Scientist: How does the starting design, a 70-residue minibinder, sit on the phosphatase-like domain of a Hyphomicrobium beta-lactamase hydrolase-like protein?
Target: MEIKELGENLFVAAQISPSDLETLAARGFRSVISNRPDGEAPDQASFADISREAHRNGMEVRYIPVVASKISPDDVSAFRLALAALPKPILAYCRTGTRSTFLWALSEAASRSLEEIATRANAAGYDLKNIETRLQEMASQRQSQNVEG
Starting binder: QRRLSASERERELRRLERVYRAIQRPYDFLIEDAARSGESGEERERYLRYIYEQRARDERVFREAVRRVQ

Modelled complex:
Amino acid sequence: MEIKELGENLFVAAQISPSDLETLAARGFRSVISNRPDGEAPDQASFADISREAHRNGMEVRYIPVVASKISPDDVSAFRLALAALPKPILAYCRTGTRSTFLWALSEAASRSLEEIATRANAAGYDLKNIETRLQEMASQRQSQNVEG
Amino acid sequence: QRRLSASERERELRRLERVYRAIQRPYDFLIEDAARSGESGEERERYLRYIYEQRARDERVFREAVRRVQ
């Protein structure tokens, strides 16, 4: 299981299985976020099974399923609220980690430079090209709202 | 920083409420799943408590987000 750091106490991975929860707990993880809709593949572990195993290992869970081409502002808000609520460190996953990385990047655009966001994503092995315009728009809105401090 | 207008505040509160309803739906699913499973009533009750505690934490975070808009 390859786990990649994105932000302070936020990590990303590809699809996990219920048996991975014991390993995550032993490594000190306190929470898991699933960003992968149930039923994308016939052999995919369901969110309910992940939740039960997280409970057995003393970890919290959240389910914020997204389709990569349709990540809405509401999805980003839900992800940000989960990051605020969950005990750390947190592992977010989807099929490959890409959707979880996109959610993280979009949630950080209000408080972190786009250069830093890209540097961290690229170091973790993820390409932000597909959301670059959205990140630029969000950074532009941030600058506009912070005029004349 | 620029203060939100009354209409902007109302729009942001509606957005937060919509997001909150969306984050609540998985809990309903897990509660229903727990009702179908479990051999022990005590084990099922502990799992339900775990779900409800998480729901309560999300509610507190949501209420704080609402306060910041107002």

Colleague: Its two helices cover the target's Glu60–Tyr63 strand and the helices carrying Ser51 and Ala78. Every structure and binding effect here is predicted; none is measured.

Scientist: Is p.Gln54His likely to make the binder stickier?

Colleague: No, likely far less sticky. Gln54, in the second helix, hydrogen-bonds to the target's Arg62 and Val61 backbone. Histidine only rests against neighboring Glu60, perhaps because its rigid ring cannot match the amide's reach.

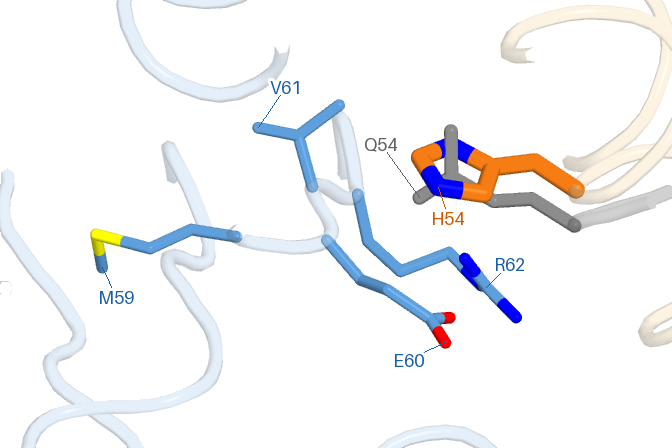
p.Gln54His beside target Glu60, Val61 and Arg62, with the old side chain gray, the new orange and the target blue. Throughout, dashed lines are the polar contacts of just the one model drawn; some don't hold up in repeat predictions, and the text doesn't count them.

Scientist: Is p.Tyr27Asp expected to give the target a stronger partner?

Colleague: No, a much weaker one is predicted. Tyr27, in the first helix, hydrogen-bonds to target Arg62. Aspartate makes no lasting contact, probably being too short despite its complementary charge.

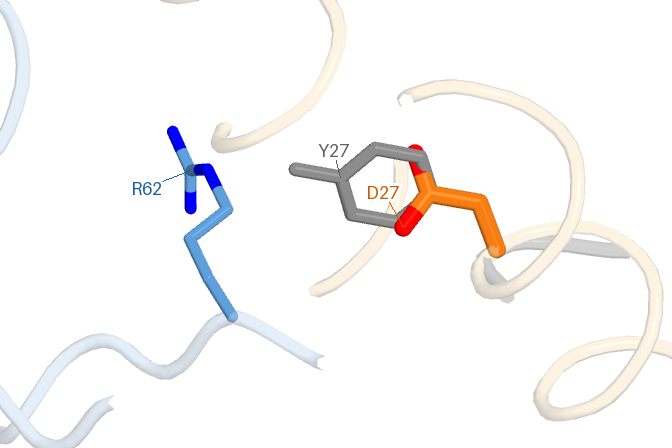
p.Tyr27Asp with target Arg62.

Scientist: What's the verdict on p.Asp58Tyr?

Colleague: Unfavorable: weaker predicted binding. Tyrosine hydrogen-bonds to target Arg62 and reaches Leu81, Ala82 and Ala85. But the aspartate's salt bridge to Arg62 goes, as does binder Gln54's bond to it, suggesting that charge matters more here than coverage.

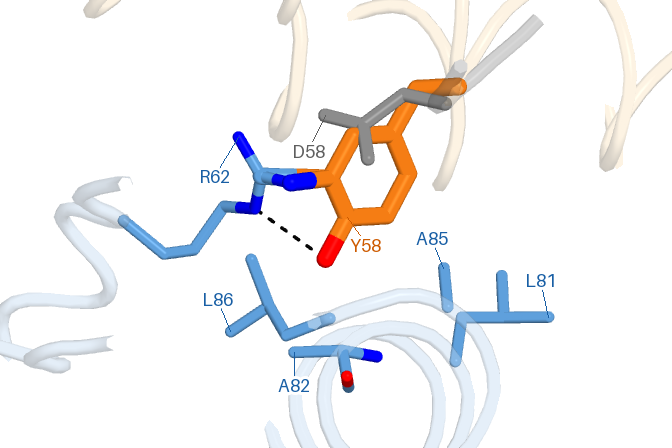
p.Asp58Tyr with target Arg62, Leu81, Ala82 and Ala85.

Scientist: Claim: the p.Phe29Tyr variant is predicted to bind better than the running best. Agree?

Colleague: Disagree; it's predicted about equal. The ring leaves target Ala48 for Phe47, and its hydroxyl bonds to Asp38, apparently an even trade.

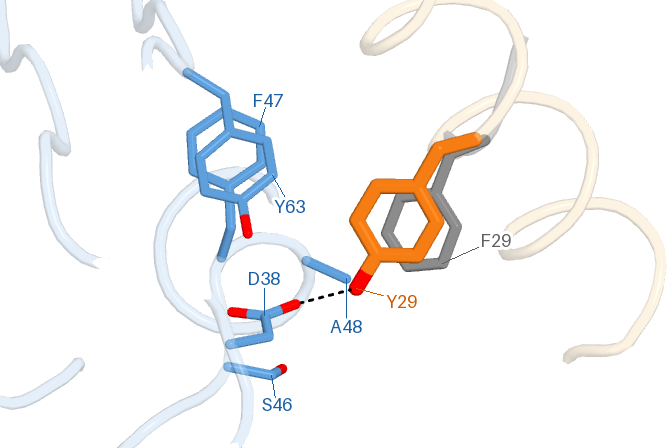
p.Phe29Tyr with target Asp38, Phe47 and Ala48.

Scientist: Would p.Val19Ala be expected to raise or lower binding?

Colleague: Raise it, most likely, making this the running best. Alanine, in the first helix, keeps valine's contact with target Ser77 and Ala78 but leaves Asp74. Binder Arg15 now leans on Ser77 instead of hydrogen-bonding. A smaller side chain may let the helices settle together.

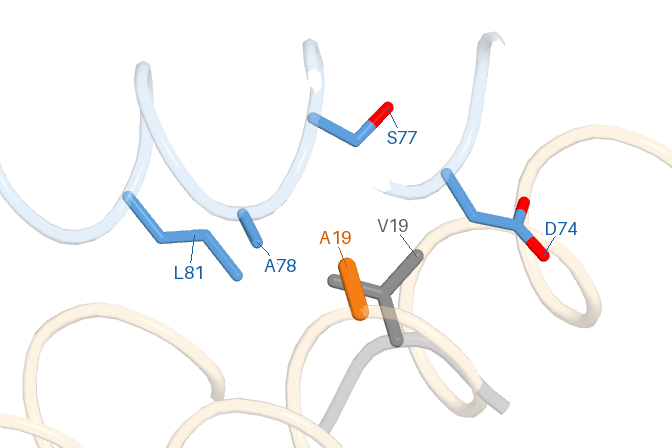
p.Val19Ala with target Asp74, Ser77 and Ala78.

Scientist: Is predicted binding lost with p.Tyr50Trp?

Colleague: No, it's expected to be preserved. Tryptophan retains tyrosine's contacts with target His55 and Glu60 and its bond to the Met59 backbone. Also reaching Val61 brings no evident benefit, so Tyr50 stays.

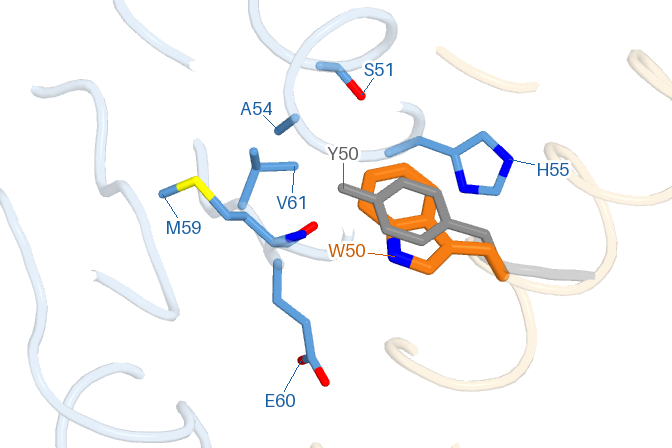
p.Tyr50Trp with target His55, Met59, Glu60 and Val61.

Scientist: Is p.Arg18Asn likely to make it stickier?

Colleague: No, likely unchanged. A hydrogen bond replaces the salt bridge to target Asp74, so a neutral polar partner seems sufficient. Arg18 stays.

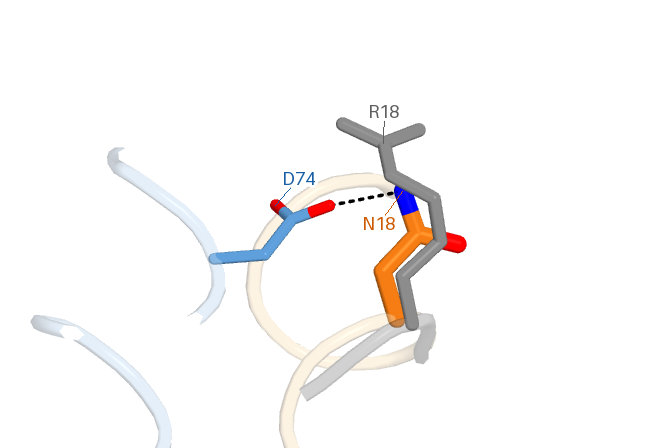
p.Arg18Asn with target Asp74.

Scientist: Are p.Tyr27Pro, p.Leu30Phe and p.Glu39Gln together predicted to make a stronger partner?

Colleague: No, a far weaker one, as modelled. Proline loses target Arg62 and may distort the helix. Phenylalanine merely grazes Ser51, where leucine nestles against Phe47, Ala48 and Ser51. Glutamine, in the binder's loop, gives up a salt bridge to Arg52. The blame cannot be apportioned.

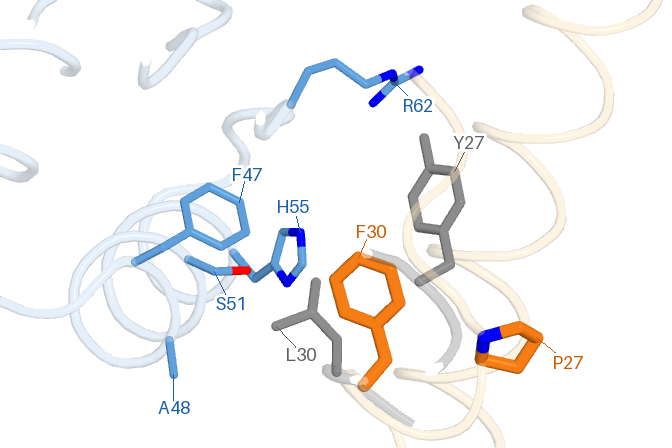
p.Tyr27Pro and p.Leu30Phe with target Phe47, Ala48, Ser51 and Arg62.

Scientist: What's the verdict on p.Leu16Ile?

Colleague: Unfavorable: weaker binding is expected. Leucine's faint contact with target Leu81 disappears, and binder Asp58 lies less snugly against Arg62. Isoleucine's branching near the backbone might shift the helices.

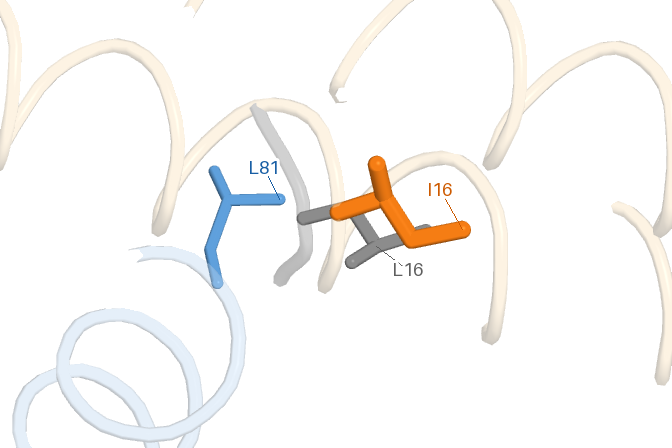
p.Leu16Ile with target Leu81.

Scientist: Claim: combining p.Ser37Ala, p.Gln54Phe and p.Phe62His improves on the running best. Agree?

Colleague: Disagree; predicted binding is far worse. Phe54 lies along the target strand but cannot hydrogen-bond as glutamine does. Ala37 and His62 lose slight contacts with target Arg52 and Leu81, respectively. The earlier histidine result makes position 54 a suspect, though nothing isolates it here.

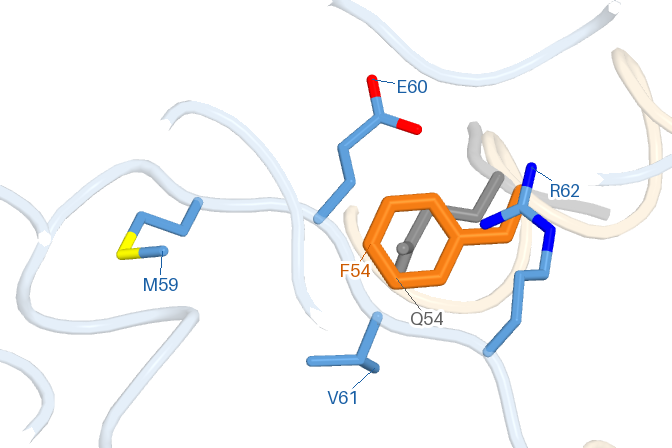
p.Gln54Phe with target Glu60, Val61 and Arg62.

Scientist: Would p.Gln1Arg, p.Ile23Val and p.Val61Leu together be expected to raise or lower binding?

Colleague: Lower it sharply, most likely. Arg1 only brushes target Asn146. The shorter Val23 keeps Ala78 but loses Leu81, while Leu61 keeps Ala85 but loses Ala84. Poorer fit along this nonpolar helix face is a plausible shared cause.

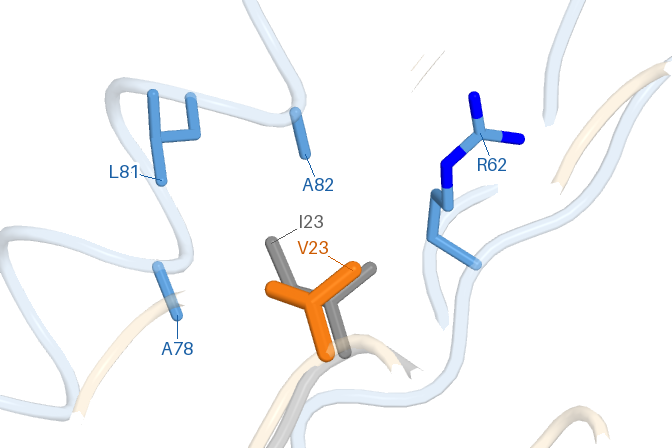
p.Ile23Val with target Ala78 and Leu81.

Scientist: Is modelled binding lost with p.Phe62Ile?

Colleague: Yes, predicted binding declines steeply. Both side chains just skim target Leu81, so direct contacts explain little. Binder Asp58 loosens against target Arg62, hinting that the ring supports the binder's own shape.

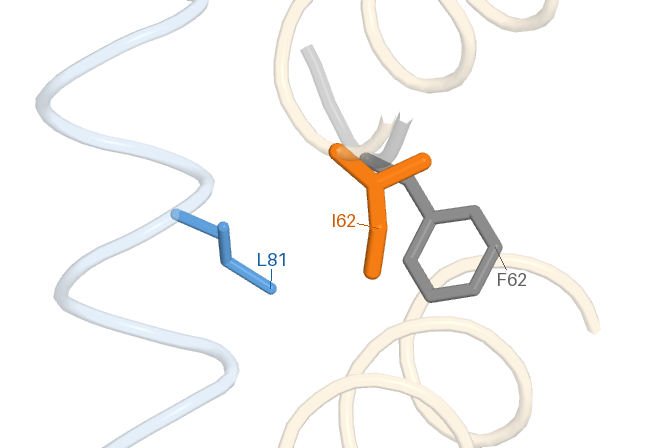
p.Phe62Ile with target Leu81.

Scientist: Is p.Arg2His likely to make it stickier?

Colleague: No, likely unchanged. Near the binder's tip, arginine only flicks past target Gln145 and Val147, and histidine holds no contact, so little seems at stake. Arg2 stays.

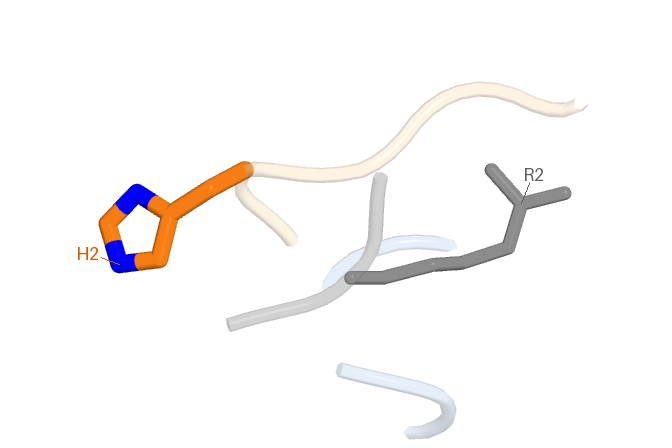
p.Arg2His, with the old binder laid onto the new pose and no target residue near enough to draw.

Scientist: Are p.Arg15Leu, p.Leu30Phe and p.Val61Thr together expected to make a stronger partner?

Colleague: No, a much weaker one is computed. Position 15 moves from target Ser77 to Pro73. Phe30 keeps only Phe47, losing Ala48 and Ser51. Thr61 retains Ala84 and Ala85 but brings a hydroxyl to their nonpolar surface. Phe30 again fits poorly, though it never appears alone.

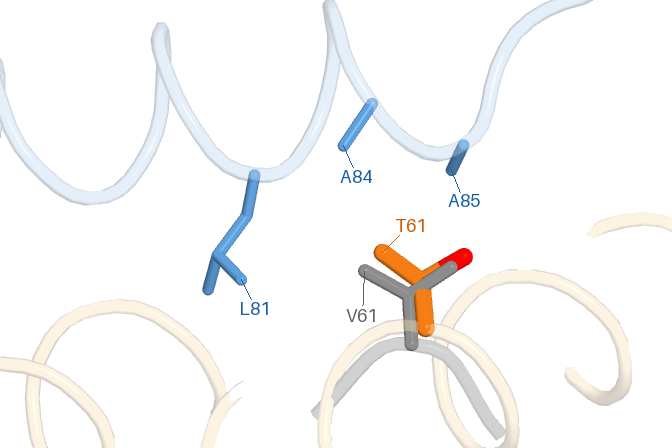
p.Val61Thr with target Leu81, Ala84 and Ala85.

Scientist: What's the verdict on p.Tyr27His?

Colleague: Indifferent: no real change is predicted. Histidine rests against target Arg62 instead of hydrogen-bonding. Unlike aspartate, it offers a flat ring, which may be enough. Tyr27 stays.

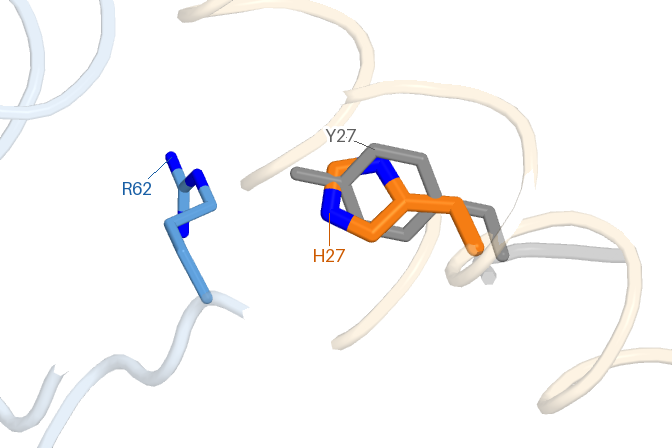
p.Tyr27His with target Arg62.

Scientist: Claim: p.Arg15Thr, p.Ile23Leu and p.Pro26Ala together beat the running best. Agree?

Colleague: Agree, it's predicted to bind better, and all three carry forward. Thr15 trades target Ser77 for Pro73. Leu23 adds Ile64 to isoleucine's Ala78 and Leu81. Ala26 keeps proline's contact with Tyr63 and may favor a more regular helix. Binder Leu16 and Val61 also close onto Leu81. Tighter nonpolar packing could explain the gain, but no single change earns the credit.

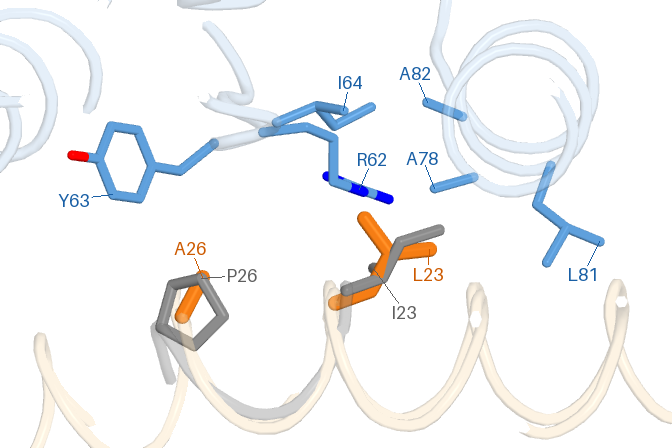
p.Ile23Leu and p.Pro26Ala with target Tyr63, Ile64, Ala78 and Leu81.

Scientist: Would p.Tyr27Phe be expected to raise or lower binding?

Colleague: Neither; it would likely leave binding unchanged. The hydrogen bond to target Arg62 goes, but the ring still lies against it, suggesting the hydroxyl is dispensable. Tyr27 stays.

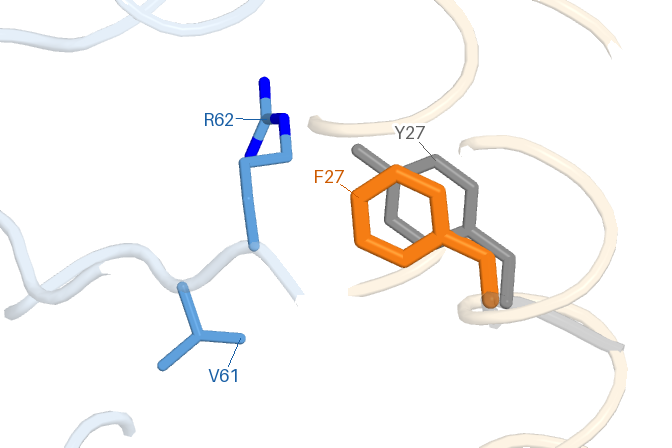
p.Tyr27Phe with target Val61 and Arg62.

Scientist: Which design comes out best overall?

Colleague: The one carrying p.Arg15Thr, p.Val19Ala, p.Ile23Leu and p.Pro26Ala. It is predicted to bind better than the start, with a confidently modelled interface.
Final binder: QRRLSASERERELRTLERAYRALQRAYDFLIEDAARSGESGEERERYLRYIYEQRARDERVFREAVRRVQ

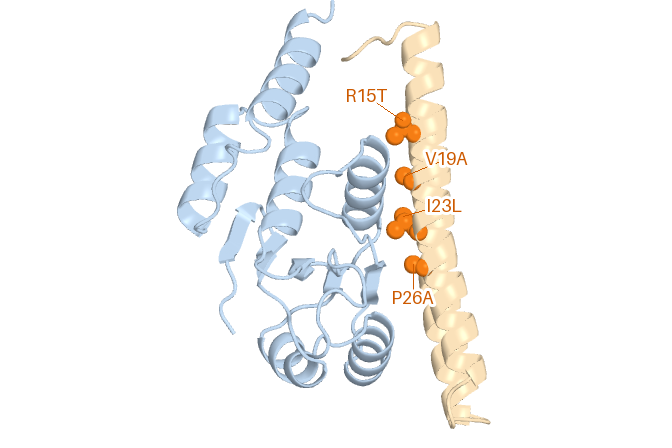
The final complex, with the target pale blue, the binder pale orange and side chains differing from the start as orange spheres.

Scientist: What does this target want from a binder?

Colleague: Around its strand and Arg62, the predictions favor glutamine at binder position 54, aspartate at 58 and an aromatic ring at 27. Against its Ala78–Ala85 helix, they favor nonpolar side chains of the proper shape: Leu16, a small Ala19, and Leu23 and Val61, though those last two are judged only in combinations. Binder Leu30 and Tyr47 cover the target's Ser51 helix, while Asp33 and Glu39 pair with Arg52.

Binder positions 2, 18, 29 and 50 tolerate the changes tried. The predictions argue against aspartate at 27, histidine at 54, tyrosine at 58 and, more tentatively, phenylalanine at 30. They also disfavor isoleucine in place of Leu16 or Phe62, even where those residues scarcely meet the target.